# A helical minibinder against YjcQ

## The starting design

The starting design was a 94-residue minibinder that laid its first two helices against the YjcQ protein from Bacillota.

Target sequence: MSDVKLTKDADALICALYKEYLQKRKDGKPKGEAKDLGGAEHIQQTIVPKWQLGDVEETLWELGRAGLLVCHPGDNTVYFAILADEGIIYMENRFRNGLSDVLGYIEKIKSILLW

Starting binder sequence: SKKGRLFRYIPVAMDLIKQHVDEFDAGEADSVEDARGAIRSVLPQMIARSKKVGQTELASALEQFLDEIENSDDFRAIYEKYRVKVKAIIEKNQ

Structure prediction before any mutation:
């Protein structure tokens, strides 16, 4: 996991998804609930609305192949993207101070997310 | 069709719920509340999609499923009950 290699889009997306996970945890949601990031359409609409849906789907597949997400497919899309425990470990090691660190990084890469 | 897409989605969602129940039964969940939360996270979109295409009987069954999950730790018995109900509703409406 420490040797994970991601495209710029995948790196930006997993950071945005991890931020969502951390916010749910801060709001008191159980870990099992917070790990459910929804499907590709939900993620496109709520997190990266300026991305094309196909680009979200391909990026989620990349993150699944990297072991950071567990993707549940259907109808040629991702119906559920679940944050993997290995993904949480990877992100905890990367963002040692949690939400504040991930927000700082997102600010540096926000142009990729087209916010 | 919108109904056809729904009836492909619901079984995938039910399989994810089954996976969460299997993990809880195997002692692999971090806690009862983590398992409940994992199951809870799947049901709202199943309900919303069912309502959107006018499958109100399915939506009502899924609302009852969610209510039972919130009020009992017997996730296996609840899952098996609603697996049967949901399958019957889909078969009736195809």
């Amino acid at each position: 996991m420490s040797d994970v290699k991601l495209t710029k889009d995948a790196d930006a997306l997993i950071c945005a998804l991890y931020k969502e996970y951390l916010q749910k945890r801060k709001d008191g949601k159980p870990k099992g609930e917070a790990k459910d990031l929804g499907g590709a359409e939900h993620i496109q609409q709520t997190i990266v609305p300026k991305w094309q849906l196909g680009d979200v789907e391909e990026t989620l597949w990349e993150l699944g192949r990297a072991g950071l997400l567990v993707c549940h497919p259907g109808d040629n899309t991702v119906y559920f993207a679940i944050l993997a425990d290995e993904g949480i470990i990877y992100m905890e090691n990367r963002f040692r101070n949690g939400l504040s660190d991930v927000l700082g990084y997102i600010e540096k890469i926000k142009s990729i997310l087209l916010w | 069709s919108k109904k056809g897409r729904l009836f492909r989605y619901i079984p995938v969602a039910m399989d994810l719920i089954k996976q969460h129940v299997d993990e809880f039964d195997a002692g692999e969940a971090d806690s009862v509340e983590d398992a409940r939360g994992a199951i809870r996270s799947v049901l709202p979109q199943m309900i919303a999609r069912s309502k959107k295409v006018g499958q109100t009987e399915l939506a009502s069954a899924l609302e009852q499923f969610l209510d039972e999950i919130e009020n009992s730790d017997d996730f296996r018995a609840i899952y098996e009950k609603y697996r049967v109900k949901v399958k019957a509703i889909i078969e009736k409406n195809q």

Binder helix 1 covered an aromatic patch on the target's strands. Its Tyr9 lay against Tyr79 and Phe80, Val12 against Tyr79, Ala13 against Phe80, and Leu16 against His72 and Phe80, while its Arg8 formed a salt bridge with Asp75 in a target loop.

From helix 2, Val42 also reached target Phe80, and Ala38 rested on target Gly32. Binder Arg40 paired with target Glu33, while binder Ser41 lay against Glu33 and hydrogen-bonded to target Asp36. Binder Asp34 hydrogen-bonded to the backbone of target Lys31.

All structures and effects described here came from computational predictions of the complex, and none was measured.

## Step 1: R5L and R49M

With R5L and R49M, the design was far less likely to bind, by the model. Both arginines had grazed target Tyr79, and Arg5 also Asp75. Losing positive charge near an acidic surface may have mattered, but the variant had no reliable pose in which to check this. The starting sequence remained the working design.

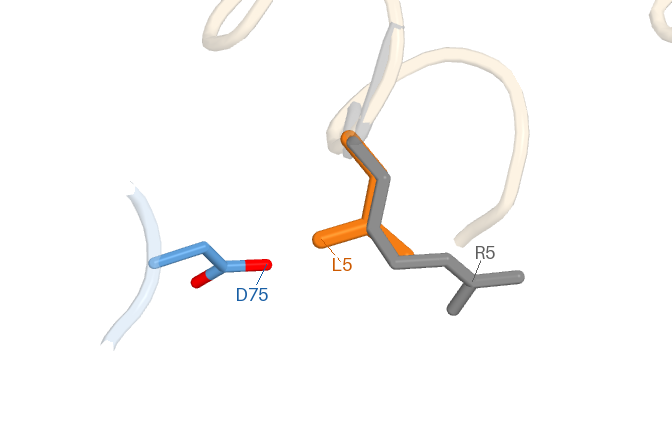
R5L near target Asp75, overlaid on the earlier pose, with the old side chain gray, the new one orange and target residues blue. Here and below, any dashes link polar atoms that lie close in one sampled model; the discussion ignores those that don't recur across predictions.

## Step 2: E33P and R40I

E33P with R40I made predicted binding much weaker, and the binder could not be placed with confidence. Binder Glu33 had only brushed target Pro30, whereas Arg40 had made a salt bridge to the target's own Glu33. Isoleucine cannot form that bridge, and proline may also have disturbed helix 2.

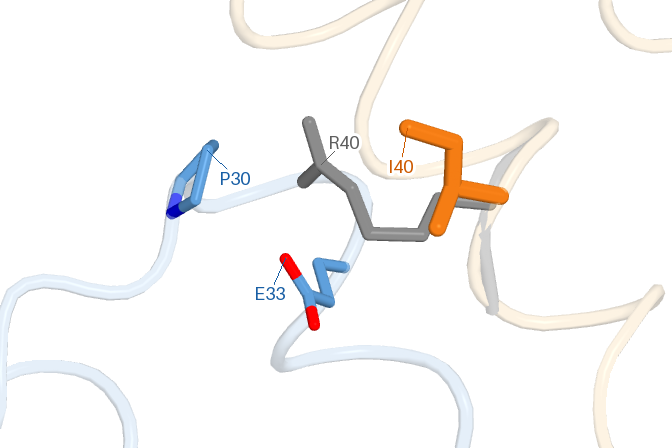
R40I overlaid on the earlier pose, beside target Pro30 and Glu33.

## Step 3: V12Y and R49I

The model judged the V12Y and R49I variant far less likely to bind. Val12 had sat directly against target Tyr79, which Arg49 only skimmed. A tyrosine may have been too bulky for the valine's place, though no dependable pose emerged and the lost arginine could also have contributed.

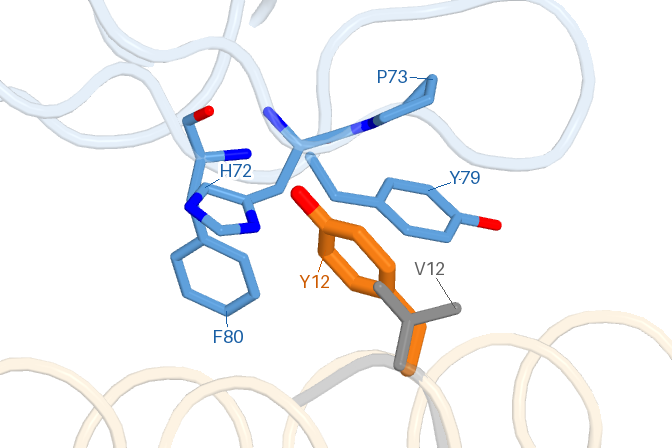
V12Y overlaid on the earlier pose, among target His72, Pro73, Tyr79 and Phe80.

## Step 4: E33P and A38N

Paired with A38N, E33P again gave much weaker predicted binding, with no settled placement. Ala38 had rested on target Gly32, where the absence of a side chain allows a close approach. The larger, polar asparagine may have fitted poorly, but its effect could not be separated from the proline's.

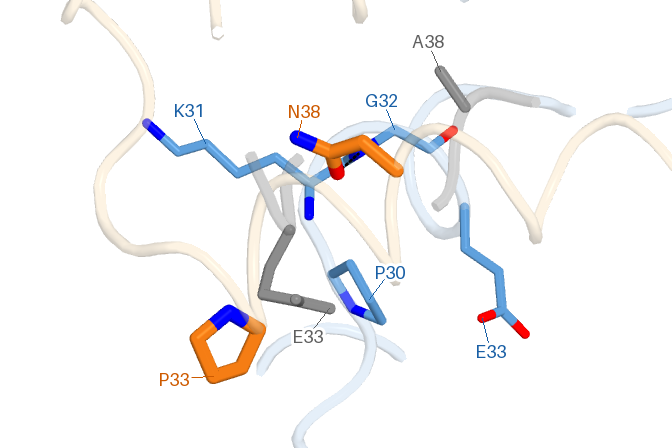
A38N and E33P with target Pro30, Lys31, Gly32 and Glu33.

## Step 5: R8Q and R40F

R8Q and R40F left the design far less likely to bind, by the model. The arginines had formed salt bridges to target Asp75 and Glu33, respectively, and neither replacement carries a charge. Losing both bridges plausibly explained why no trustworthy pose was found.

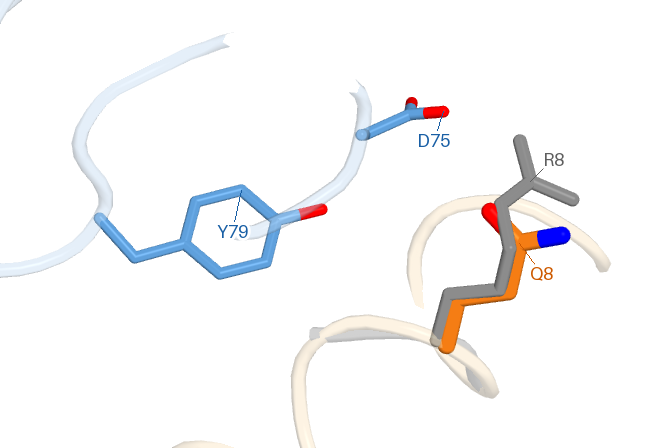
R8Q overlaid on the earlier pose, near target Asp75 and Tyr79.

## Step 6: Y9F and P11N

The variant carrying Y9F and P11N was predicted to bind more tightly and became the working design. Phe9 kept the tyrosine's contacts with target Tyr79 and Phe80, so the hydroxyl appeared dispensable. Position 11 had no consistent target contact before or after, but removing proline may have steadied helix 1. Either mutation could have supplied the gain.

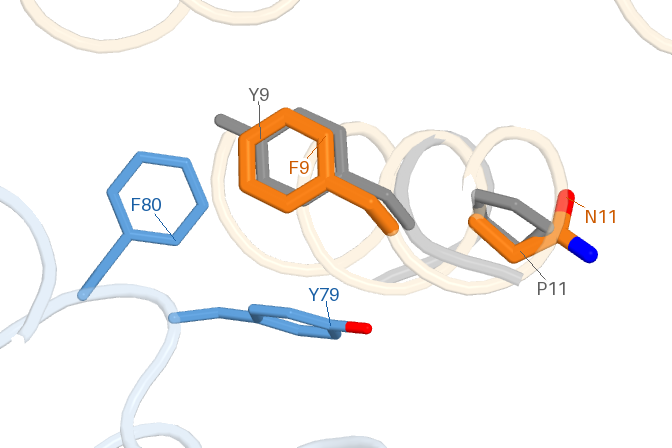
Y9F and P11N with target Tyr79 and Phe80.

## Step 7: A38G and V42F

Predicted binding became much weaker with A38G and V42F. Gly38 only grazed target Gly32 and Glu33, giving up alanine's snug contact, while Phe42 kept target Phe80 and added Asp36 and Ile82. Despite these additions, the ring may have crowded the interface, or glycine may have loosened the helix.

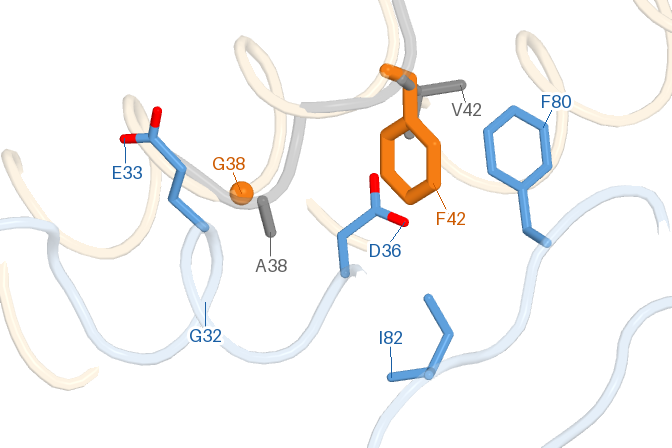
V42F and A38G with target Gly32, Glu33, Asp36, Phe80 and Ile82.

## Step 8: P44Q and V53L

P44Q and V53L made binding more likely, by the model, and both were carried forward. Gln44 just reached target Glu33, and position 53 still had no lasting contact. Elsewhere, however, binder Gln45 gained a hydrogen bond to target Asp36, and both Gln45 and Val12 settled against target Phe80. Removing proline perhaps let helix 2 seat better, although neither mutation was tried alone.

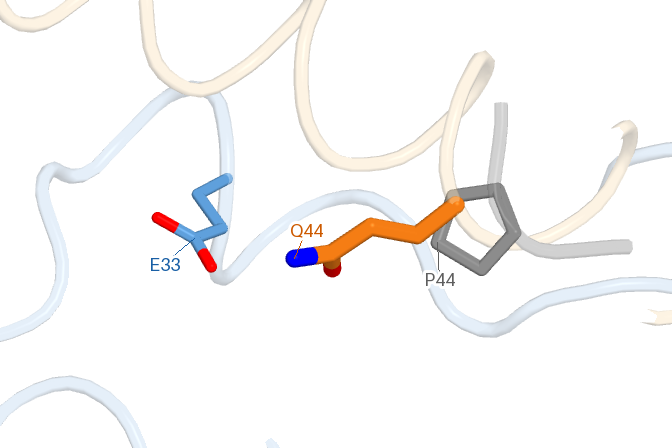
P44Q beside target Glu33.

## Step 9: Q19N and A38I

With Q19N and A38I, the binder was predicted to bind more weakly than the working design. The shorter Asn19 lost a glancing contact with target His72. Ile38 stayed on target Gly32 and also reached Asp36, but its branched side chain may have suited this close approach less well than alanine.

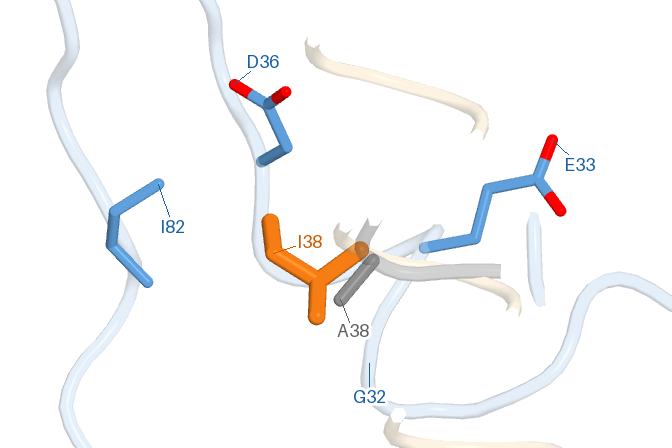
A38I with target Gly32, Glu33, Asp36 and Ile82.

## Step 10: R8Q and V12P

Combining R8Q with V12P lowered the modelled likelihood of binding. Gln8 lost the salt bridge to target Asp75, and Pro12 held target Tyr79 but not Phe80. Binder Ser41 also slipped off target Glu33. Both the missing charge and a proline within helix 1 were plausible causes.

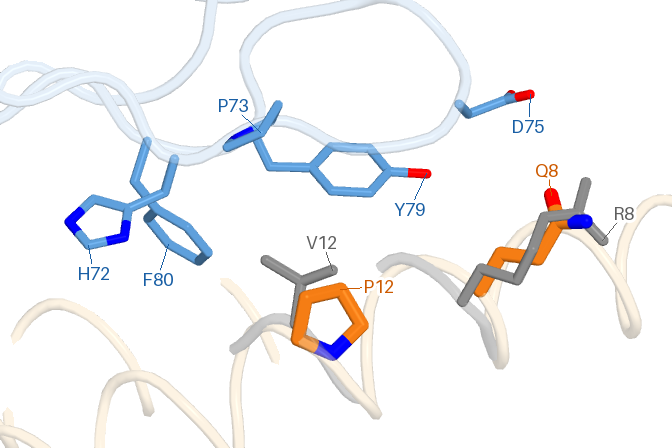
V12P and R8Q with target His72, Pro73, Asp75, Tyr79 and Phe80.

## Step 11: H20Y and L53V

H20Y and L53V left predicted binding essentially unchanged and were not kept. Tyr20 merely brushed target Ile82, and position 53 had no regular partner either way. Because restoring valine carried no evident cost, P44Q seemed the likelier source of the gain in step 8.

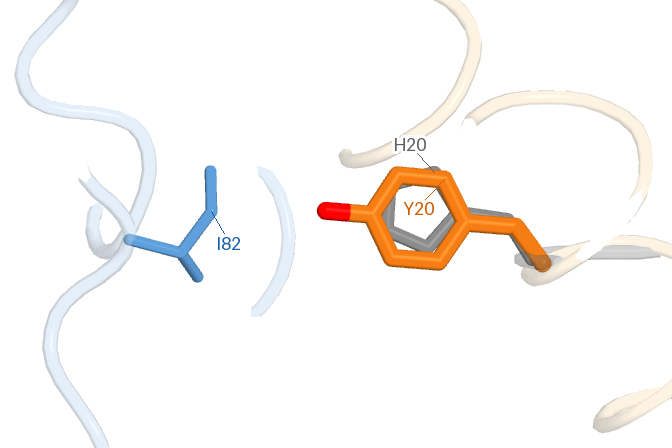
H20Y near target Ile82.

## Step 12: G37H and Q45Y

By the model, G37H with Q45Y was far less likely to bind. His37 gained contact with target Pro30 and a hydrogen bond to target Glu33. Tyr45 spread across target Asp36, Gly38, His42 and Phe80 but lacked glutamine's hydrogen bond to Asp36, and binder Val12 lost Phe80. The new contacts apparently did not compensate for those displaced.

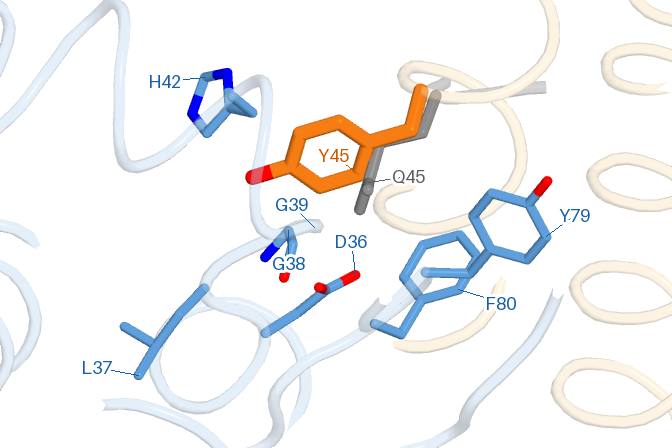
Q45Y among target residues including Asp36, Gly38, His42 and Phe80.

## Step 13: A38L and R40Q

A38L and R40Q weakened predicted binding greatly. Leu38 still lay on target Gly32, but the neutral Gln40 kept only a faint contact with target Glu33 in place of the salt bridge. Binder Ser41 lost its packing there too. The missing charge, leucine's bulk or both may have unseated this stretch of helix 2.

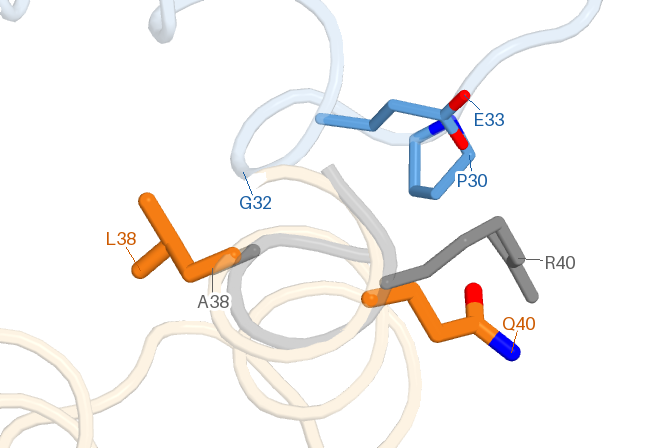
A38L and R40Q with target Pro30, Gly32 and Glu33.

## Step 14: A13I and Q45K

The design bearing A13I and Q45K was much less likely to bind, by the model, and had no credible pose. Both original residues had lain against target Phe80. Isoleucine may have overfilled alanine's space, while lysine, despite a charge complementary to target Asp36, may not have reproduced glutamine's hydrogen-bond geometry.

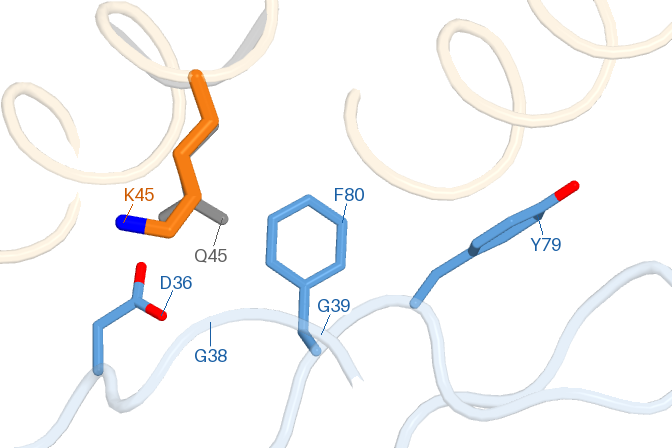
Q45K overlaid on the earlier pose, with target Asp36, Gly38, Gly39, Tyr79 and Phe80.

## Step 15: V12F and A38L

Much weaker binding was predicted for V12F with A38L. Phe12 kept target Tyr79 and Phe80 and extended to His72, which binder Leu16 lost, while Leu38 stayed on target Gly32. A new salt bridge from binder Lys52 to target Glu41 did not rescue the variant. Enlarging two closely fitted residues may have shifted the helices.

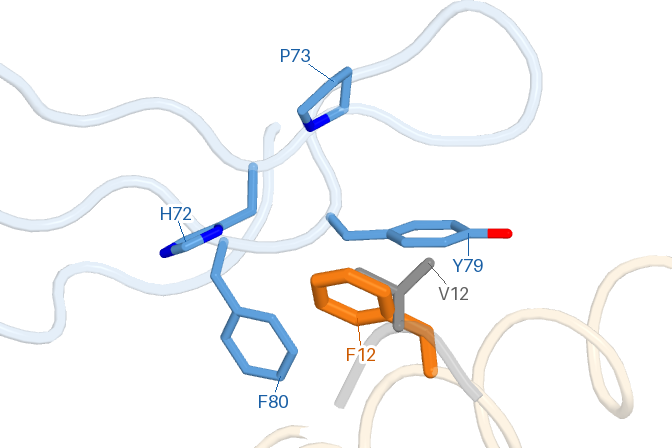
V12F among target His72, Pro73, Tyr79 and Phe80.

## Step 16: Q19M and S41D

Q19M and S41D sharply reduced the modelled likelihood of binding and left the pose uncertain. Gln19 had only skimmed target His72, but Ser41 had nestled against target Glu33 and Asp36, hydrogen-bonding to the latter. An aspartate there would face two negative charges, making repulsion a likely, though unisolated, cause.

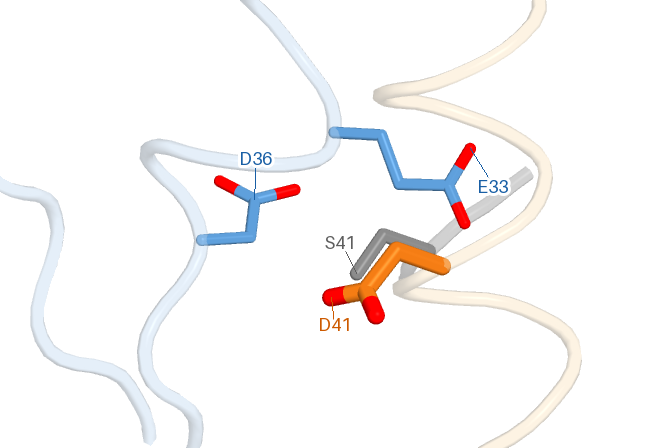
S41D beside target Glu33 and Asp36.

## Step 17: D30E and E33D

After D30E and E33D, the binder was about as likely to bind as before, by the model, and the working design stood. Binder Glu30, in a loop, gained a salt bridge to target Lys31 but also approached target Asp85, so attraction and repulsion may have cancelled. Binder Asp33 brushed target Pro30 as glutamate had.

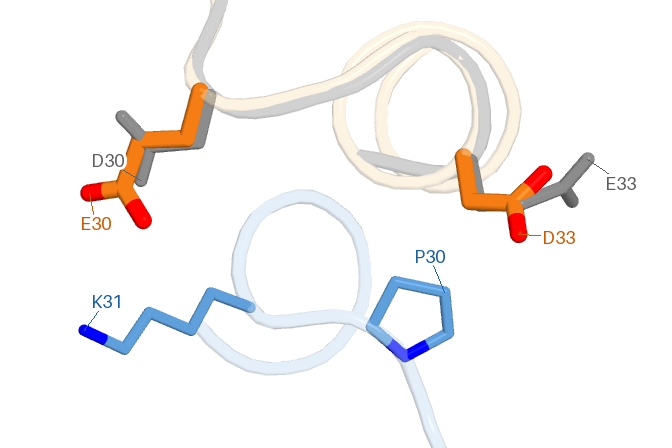
D30E and E33D with target Pro30 and Lys31.

## Step 18: A13T and Q45M

The A13T and Q45M variant was predicted to bind far more weakly. Met45 touched target His42 and Phe80 but lost the hydrogen bond to Asp36. Binder Thr13 and Phe9 both came away from Phe80, and Ser41 from target Glu33, while Leu16 gained target Ile82. These scattered changes suggested a shift across the interface.

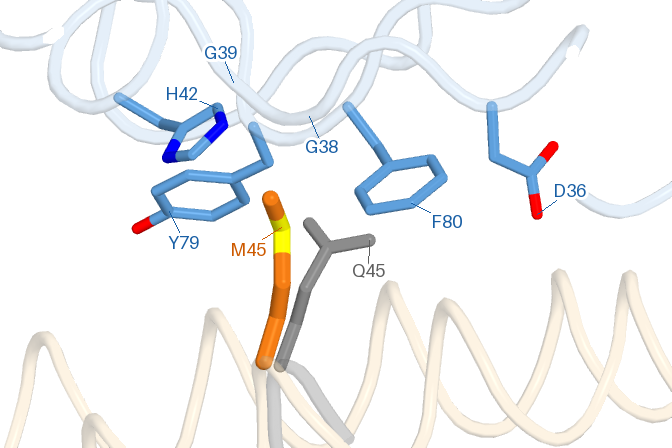
Q45M with target Asp36, Gly38, Gly39, His42, Tyr79 and Phe80.

## The resulting design

The best design was that of step 8, carrying Y9F, P11N, P44Q and V53L. It was predicted to bind far more tightly than the start, with a confidently modelled interface.

Final binder sequence: SKKGRLFRFINVAMDLIKQHVDEFDAGEADSVEDARGAIRSVLQQMIARSKKLGQTELASALEQFLDEIENSDDFRAIYEKYRVKVKAIIEKNQ

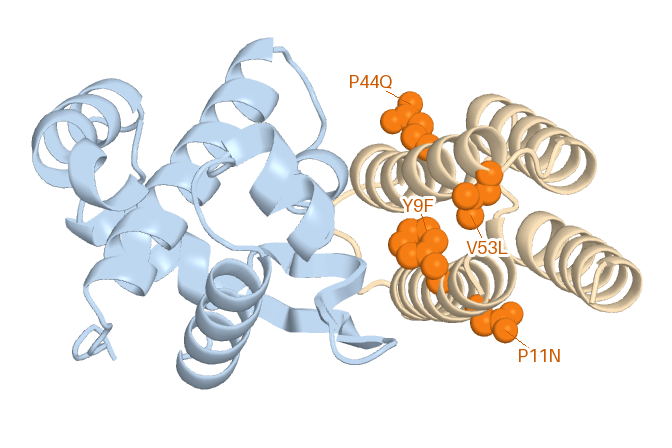
The whole final complex, with the target pale blue, the binder pale orange and the side chains that differ from the start as orange spheres.

## What this target wants from a binder

The predictions favored a closely fitted nonpolar surface over target His72, Tyr79 and Phe80. The binder supplied it with an aromatic ring at position 9, a small alanine at 13 and aliphatic side chains at 12, 16 and 42. Against target Gly32, alanine was preferred at binder position 38, where variants with glycine or larger residues all fared worse.

For the target's acidic residues, the predictions favored arginines at binder positions 8 and 40, facing Asp75 and Glu33, and neutral hydrogen-bond donors, Ser41 and Gln45, facing Asp36.

Because mutations came in pairs, these preferences remained inferences. Taken together, they favored keeping proline out of the two contact helices and avoiding extra bulk at positions 12, 13, 38 and 42, negative charge at 41, and any trade of the established salt bridges or hydrogen bonds for a broader contact surface.